# Fitting a minibinder to a helical face of profilin

How does a small protein grip a surface that mixes charged, polar and oily groups? This site on profilin, an actin-binding protein, spreads all three across helices and nearby loops. A binder has to cover nonpolar carbon without leaving polar groups cut off from both water and a partner.

The target is a mammalian profilin: MSHLQNLLLDTLLGTKHVDSAALIKLQERSLCVASPGFSMMPHDIRTLVNGFAKNPLQTRREGLYFKEKDYKCIRADDYSLYAKNENTGVVVVKTHLYLLVATYIEGMYPSVCVEATEKLGEYLRRKGN

The starting design is a helical minibinder of 63 residues: MTAAEKFEKHAATLFRYASEYIDTGSKRALNAHLAFGRKHFPDSPEGREIFASAIRFIQALKQ

All the structures and binding outcomes here come from computation, and none has been measured. Each variant is made from the best design so far, called the parent, and compared with it.

## 1. S19->W

Binder S19, in helix 1, hydrogen-bonds to target E115 and lies against K119. Is predicted binding preserved, improved or reduced after S19->W?

It is reduced. The tryptophan reaches target T11, K119, L120 and Y123, but the hydrogen bond disappears, as does the salt bridge from binder D23 to target K119. The added packing probably fails to repay these polar losses.

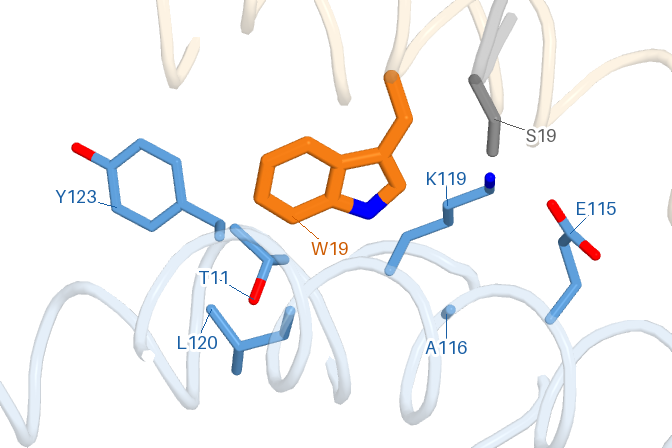
S19->W is shown with the old side chain gray, the new one orange, and target residues including T11, E115, K119 and Y123 blue. These views use one predicted model apiece and draw its polar contacts as dashes; some don't hold up in repeat predictions, and the text doesn't count them.

## 2. L61->T

Binder L61, in helix 3, rests against target T11, K119 and Y123. With L61->T, would the complex be more or less stable?

It is predicted to be less stable, with no reliable placement of the binder. Threonine is shorter and more polar, and probably covers this patch less well than leucine.

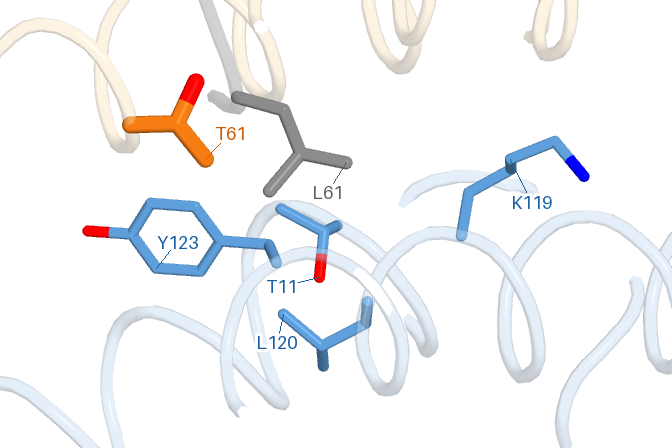
L61->T is shown beside target T11, K119, L120 and Y123.

## 3. R56->D

In helix 3, binder R56 hydrogen-bonds to the backbone of target G14. What is the expected outcome of R56->D?

Binding is probably much diminished, and the docking becomes uncertain. Aspartate has neither arginine's reach nor its ability to donate a hydrogen bond to a backbone carbonyl, which may explain the loss.

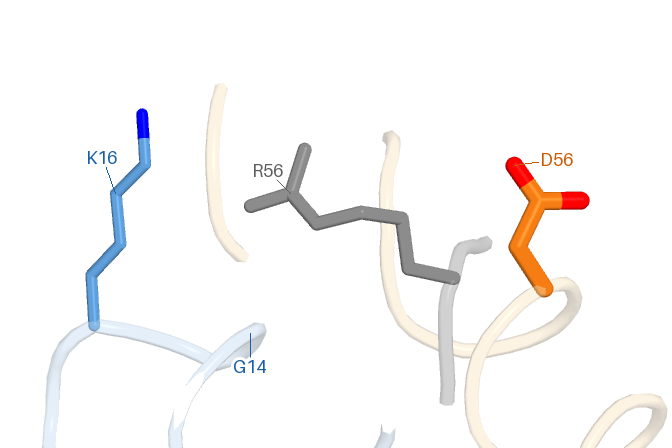
R56->D is shown with target G14 and K16.

## 4. E8->K and F15->E

In helix 1, binder E8 touches target Y109 and hydrogen-bonds to the side chain and backbone of S111. Binder F15 covers target T15, V112 and E115. Should E8->K with F15->E go into affinity maturation?

No, the pair is predicted to undermine binding, and no clear arrangement emerges. Lysine cannot accept E8's hydrogen bonds, and the new glutamate may repel target E115. Either could be responsible.

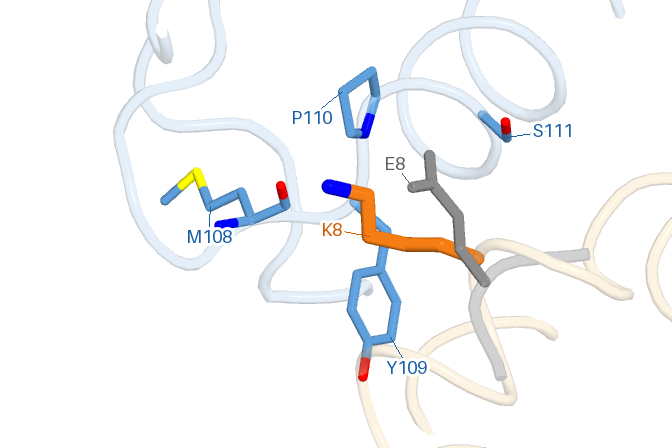
E8->K is overlaid on the parent's pose near target M108, Y109, P110 and S111.

## 5. E8->F and A11->M

Binder E8 bonds to target S111, and both it and binder A11, a turn further on, touch target Y109. Are E8->F and A11->M likely to make the binder stickier?

No, it is predicted to be far less sticky, and its position is unresolved. Lost hydrogen bonds or crowding near target Y109 could outweigh the extra hydrophobic surface.

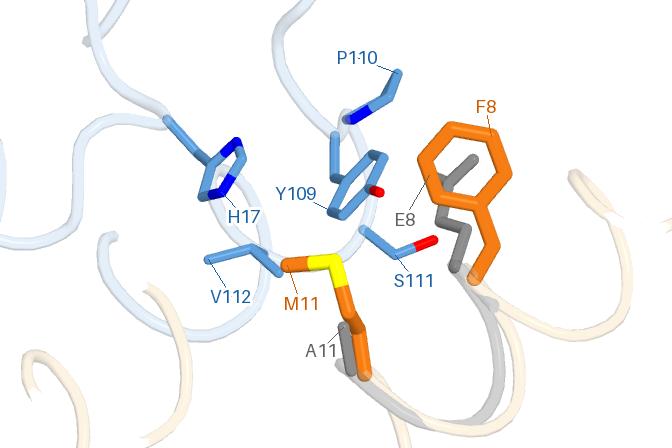
E8->F and A11->M are overlaid on the parent's pose near target H17, Y109, S111 and V112.

## 6. Q59->E

Binder Q59, in helix 3, has no lasting contact with profilin. Is Q59->E expected to keep, gain or lose binding?

It is expected to keep it, and the parent stays unchanged. The glutamate also finds no regular partner, so its charge probably matters little to the interface.

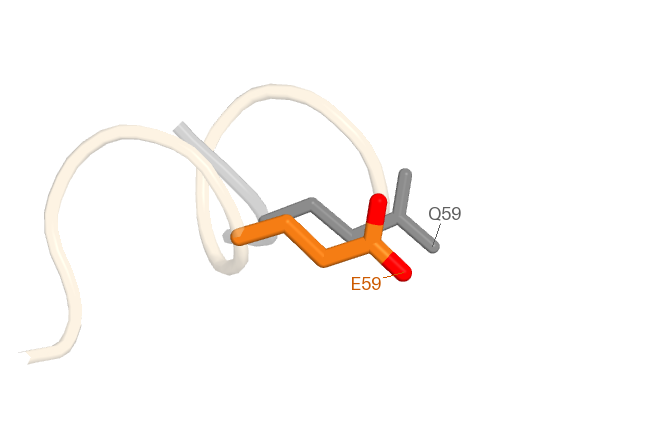
Q59->E is shown with no target residue near enough to draw.

## 7. F15->W

Binder F15 lies over target T15, V112 and E115. Does F15->W preserve, improve or reduce modelled binding?

It reduces it. Tryptophan keeps those neighbours and adds target A116, but contacts vanish elsewhere, including the hydrogen bond from binder S53 to the backbone of target T15. The larger ring may nudge the rest of the binder out of place.

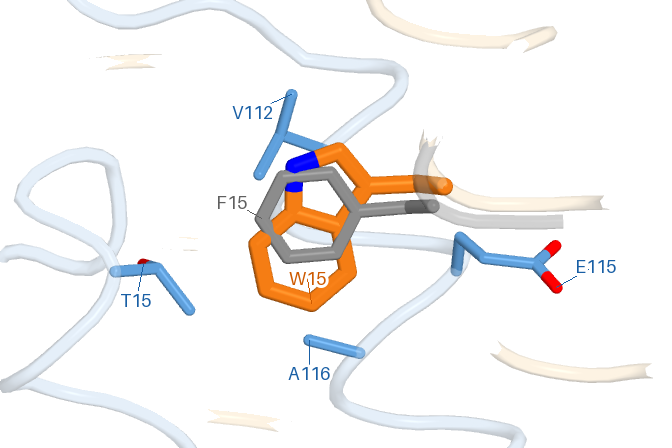
F15->W is shown against target T15, V112, E115 and A116.

## 8. A11->L and A12->W

In helix 1, binder A11 meets target Y109, while binder A12 grazes target S111 and V112. Would A11->L with A12->W make the complex more or less stable?

It is computed to be far less stable, with no dependable geometry. Alanines let a helix approach closely, and one or both larger side chains may prevent that.

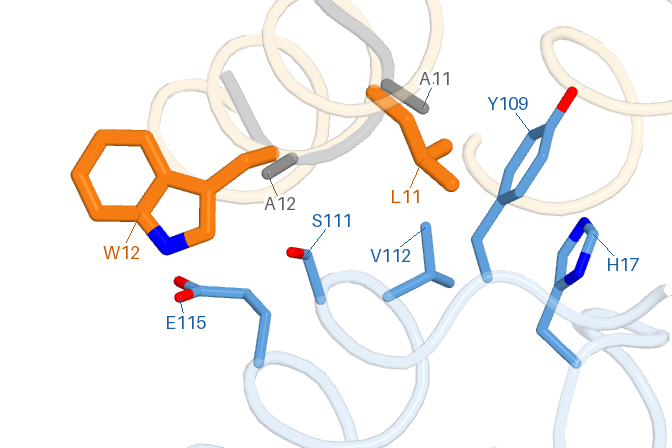
A11->L and A12->W are overlaid on the parent's pose near target Y109, S111, V112 and E115.

## 9. S53->G

Binder S53, in helix 3, touches target T15 and hydrogen-bonds to its backbone. What outcome should we expect from S53->G?

Predicted binding improves, and this variant becomes the parent. Glycine only brushes target G14 and T15, while binder I22 now reaches target K119. Although glycine usually destabilizes a helix, removing the side chain may let the binder settle more comfortably.

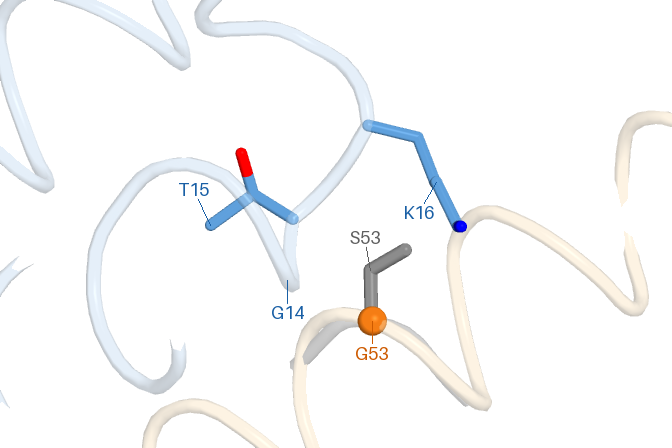
S53->G is shown beside target G14, T15 and K16.

## 10. A54->Y

Binder A54, next to the new glycine, makes no consistent target contact. Does A54->Y belong in the next round of maturation?

On this parent, no: predicted binding falls sharply and the binder has no settled position. With no contacts to explain this, one guess is that the ring lacks room among its present neighbours.

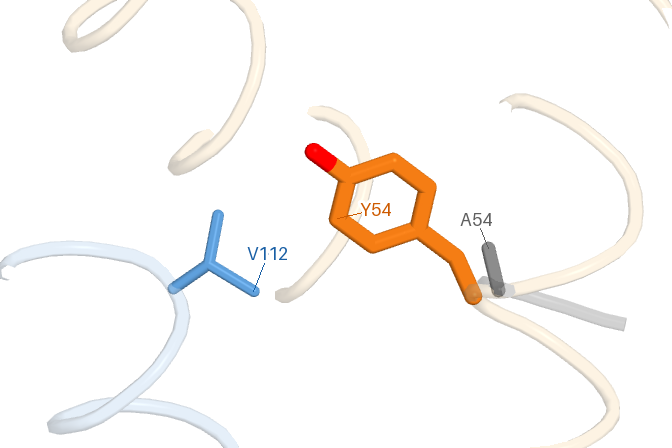
A54->Y is overlaid on the parent's pose near target V112.

## 11. A4->D and I50->L

Binder A4, in helix 1, has no regular target partner, whereas binder I50, in helix 3, sits against target H17 and Y109. Is the binder likely to be stickier with A4->D and I50->L?

Yes, it is predicted to be stickier, and both replacements join the parent. Binder D4 makes no lasting contact, L50 just skims target H17, and binder R56 now also leans on target G14. Leucine suits helices better than isoleucine, and aspartate is favorable near a helix's start, but neither replacement can be credited alone.

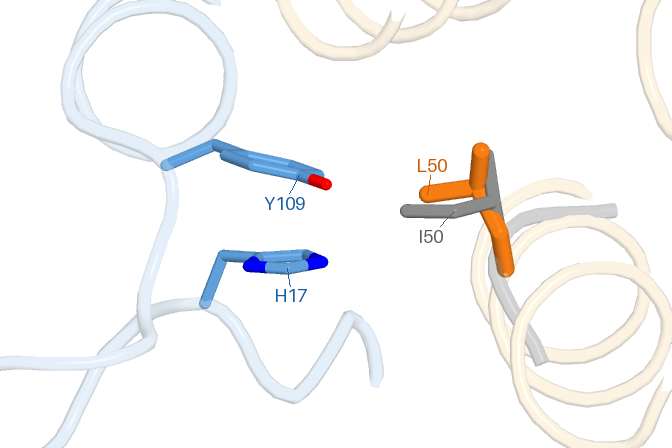
I50->L is shown with target H17 and Y109.

## 12. A11->R

Binder A11 still touches target Y109. Would you expect A11->R to keep, gain or lose binding?

It is predicted to lose binding. Arginine meets target S111 and forms a salt bridge with E115, but also approaches the target's positive R75. The binder shifts, and its F7 and E8 leave target Y109, which probably costs more than the bridge provides.

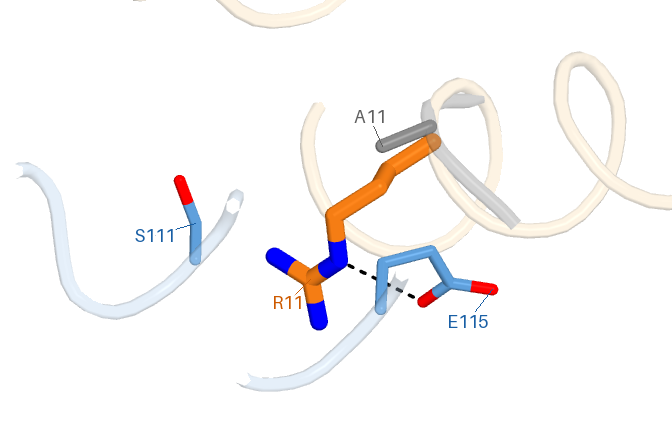
A11->R is shown near target S111 and E115, with the parent overlaid on the new pose.

## 13. H33->L and A54->Y

Neither binder H33, in helix 2, nor A54 consistently touches profilin. Is predicted binding preserved, improved or reduced by H33->L with A54->Y?

It is greatly reduced, and the docking is unclear. The tyrosine alone also fares badly in variant 10, but the parent has since changed, so the blame cannot be assigned.

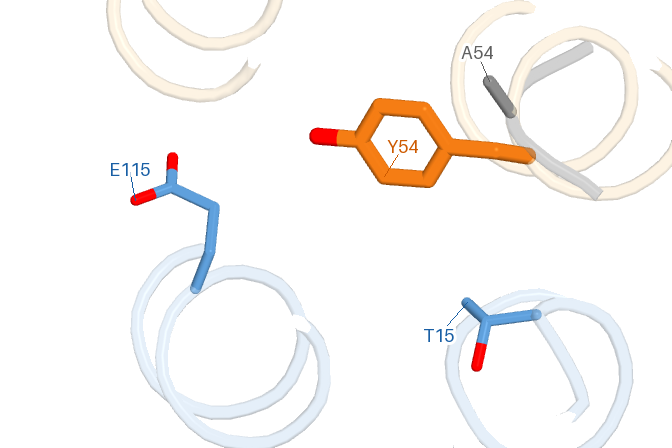
A54->Y is overlaid on the parent's pose near target T15 and E115.

## 14. A11->E

Binder A11 offers target Y109 a methyl group. If A11->E goes in, is the complex more or less stable?

The modelled complex is far less stable. Glutamate sits near the like charge of target E115, and the binder shifts, again taking its F7 and E8 off target Y109. Since both charges do poorly here, size is a likely problem, with repulsion adding to it.

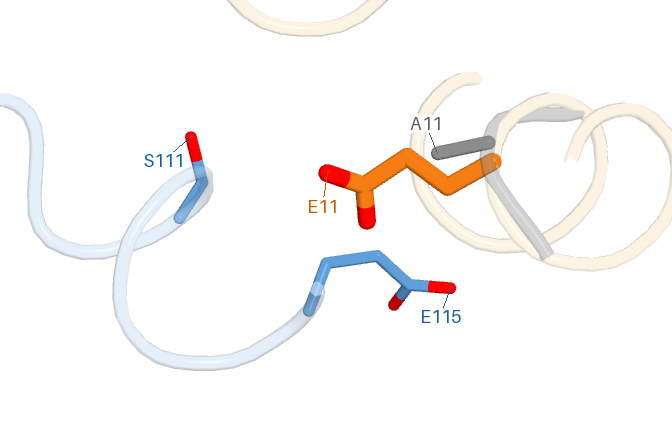
A11->E is shown near target S111 and E115, with the parent overlaid on the new pose.

## 15. A54->Y

Binder A54 still lacks a steady target partner in the parent carrying D4, L50 and G53. What is the expected outcome of A54->Y alone?

Predicted binding improves, and Y54 is carried forward. It rests on target T15, while binder D4 gains a hydrogen bond to target Y109 and binder F15 reaches target A116. In exchange, binder E8 loses its bond to the backbone of target S111, and binder A11 leaves target Y109.

Only A4->D and I50->L separate this design from variant 10. Position 50 is one turn from the tyrosine, so leucine may make room for it. The comparison also implicates H33->L in the result of variant 13.

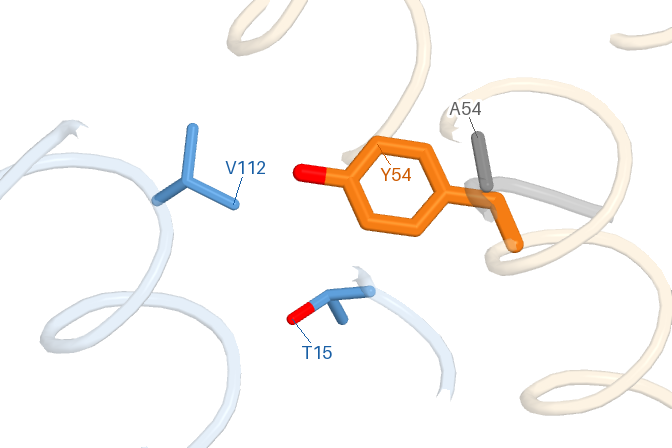
A54->Y is shown with target T15 and V112.

## 16. E8->W

Binder E8 now touches target Y109 and hydrogen-bonds to the side chain of S111. Should E8->W go forward into maturation?

No, it is predicted to undermine binding severely, leaving no trustworthy pose. As with lysine and phenylalanine here, losing the hydrogen-bond acceptor is a plausible cause.

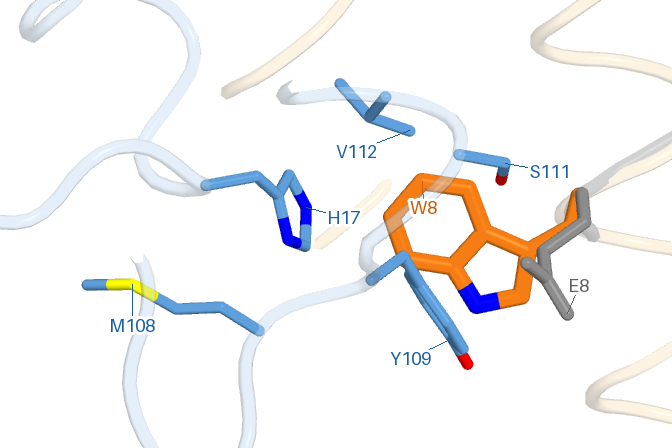
E8->W is overlaid on the parent's pose near target H17, Y109, S111 and V112.

## 17. I22->R and D23->N

Late in helix 1, binder I22 touches target K119. Binder D23 forms salt bridges with target K119 and R126, though it lies near E122. Are I22->R and D23->N likely to make a stickier binder?

No, it is expected to be far less sticky, and its placement is doubtful. Together the replacements remove a negative charge and add a positive one beside basic target residues, probably turning attraction into repulsion.

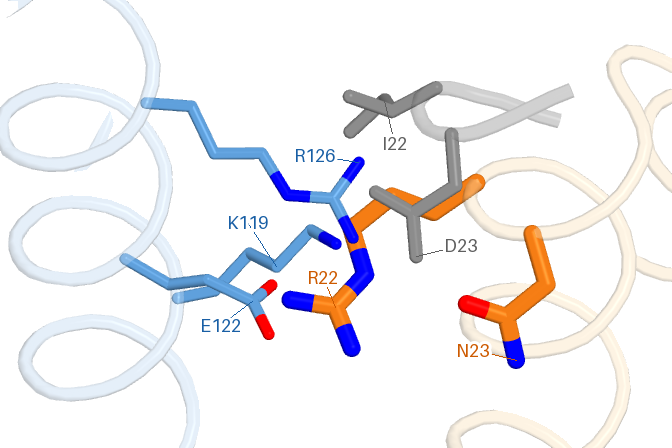
I22->R and D23->N are overlaid on the parent's pose near target K119, E122 and R126.

## 18. D4->F

Binder D4 lies against target Y109 and hydrogen-bonds to it. Is the D4->F variant expected to keep, gain or lose binding?

A large loss is expected, with no well-defined complex. Phenylalanine cannot make that bond, and it may crowd the tyrosine.

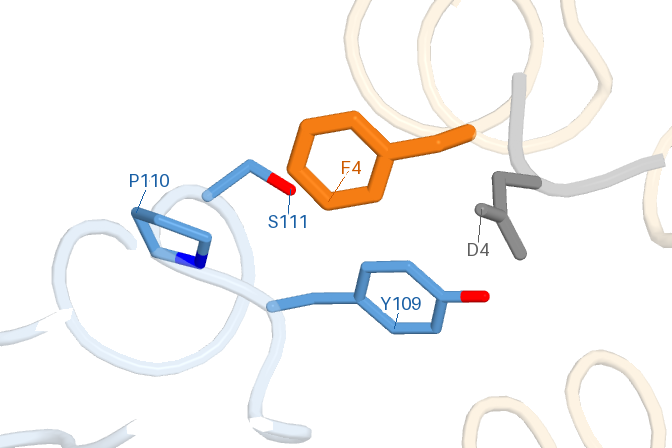
D4->F is shown beside target Y109, P110 and S111.

## 19. F15->H

Binder F15 now nestles against target E115, A116 and K119. Is computed binding preserved, improved or reduced following F15->H?

It is greatly reduced, and the binder cannot be placed with confidence. Histidine is smaller and more polar. Taken with the tryptophan result, this suggests a space suited to a nonpolar ring of phenylalanine's size.

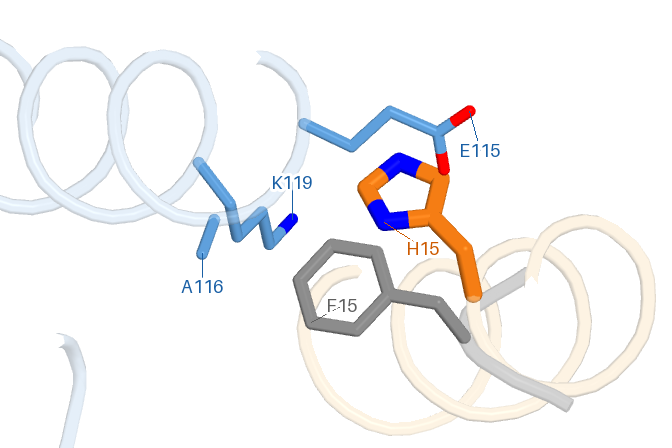
F15->H is overlaid on the parent's pose near target E115, A116 and K119.

## What this target wants

The best design is variant 15, which carries A4->D, I50->L, S53->G and A54->Y. It is predicted to bind far better than the starting design, with a confidently modelled interface.

Its sequence is: MTADEKFEKHAATLFRYASEYIDTGSKRALNAHLAFGRKHFPDSPEGRELFAGYIRFIQALKQ

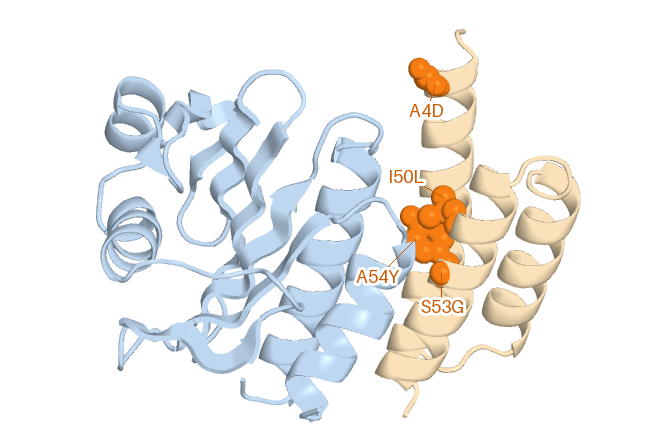
The final complex is shown with profilin pale blue, the binder pale orange, and side chains that differ from the start as orange spheres.

Along binder helix 1, the predictions favor a nonpolar center flanked by acidic residues. Binder D4 and E8 hydrogen-bond to target Y109 and S111 respectively, with binder F7 also against that tyrosine. Binder F15 fills the center, S19 and I22 meet target K119, and binder D23 pairs with target K119 and R126.

Along helix 3, they favor arginine at 56 for the backbone of target G14, and hydrophobic leucine at 61 against target T11 and Y123. Binder F57, which is never varied, covers target T11, A116 and K119. Near target T15, the preferred binder residues are L50, a minimal G53 and Y54, although the tyrosine helps only once D4 and L50 are present, and with H33 retained.

The predictions disfavor long charged side chains at binder position 11, tryptophan at 8, 15 or 19, phenylalanine at 4, polar residues at 15 or 61, and aspartate at 56. Extra bulk that gains contacts locally can cost the binder its fit elsewhere, so each replacement has to be judged in the parent that carries it.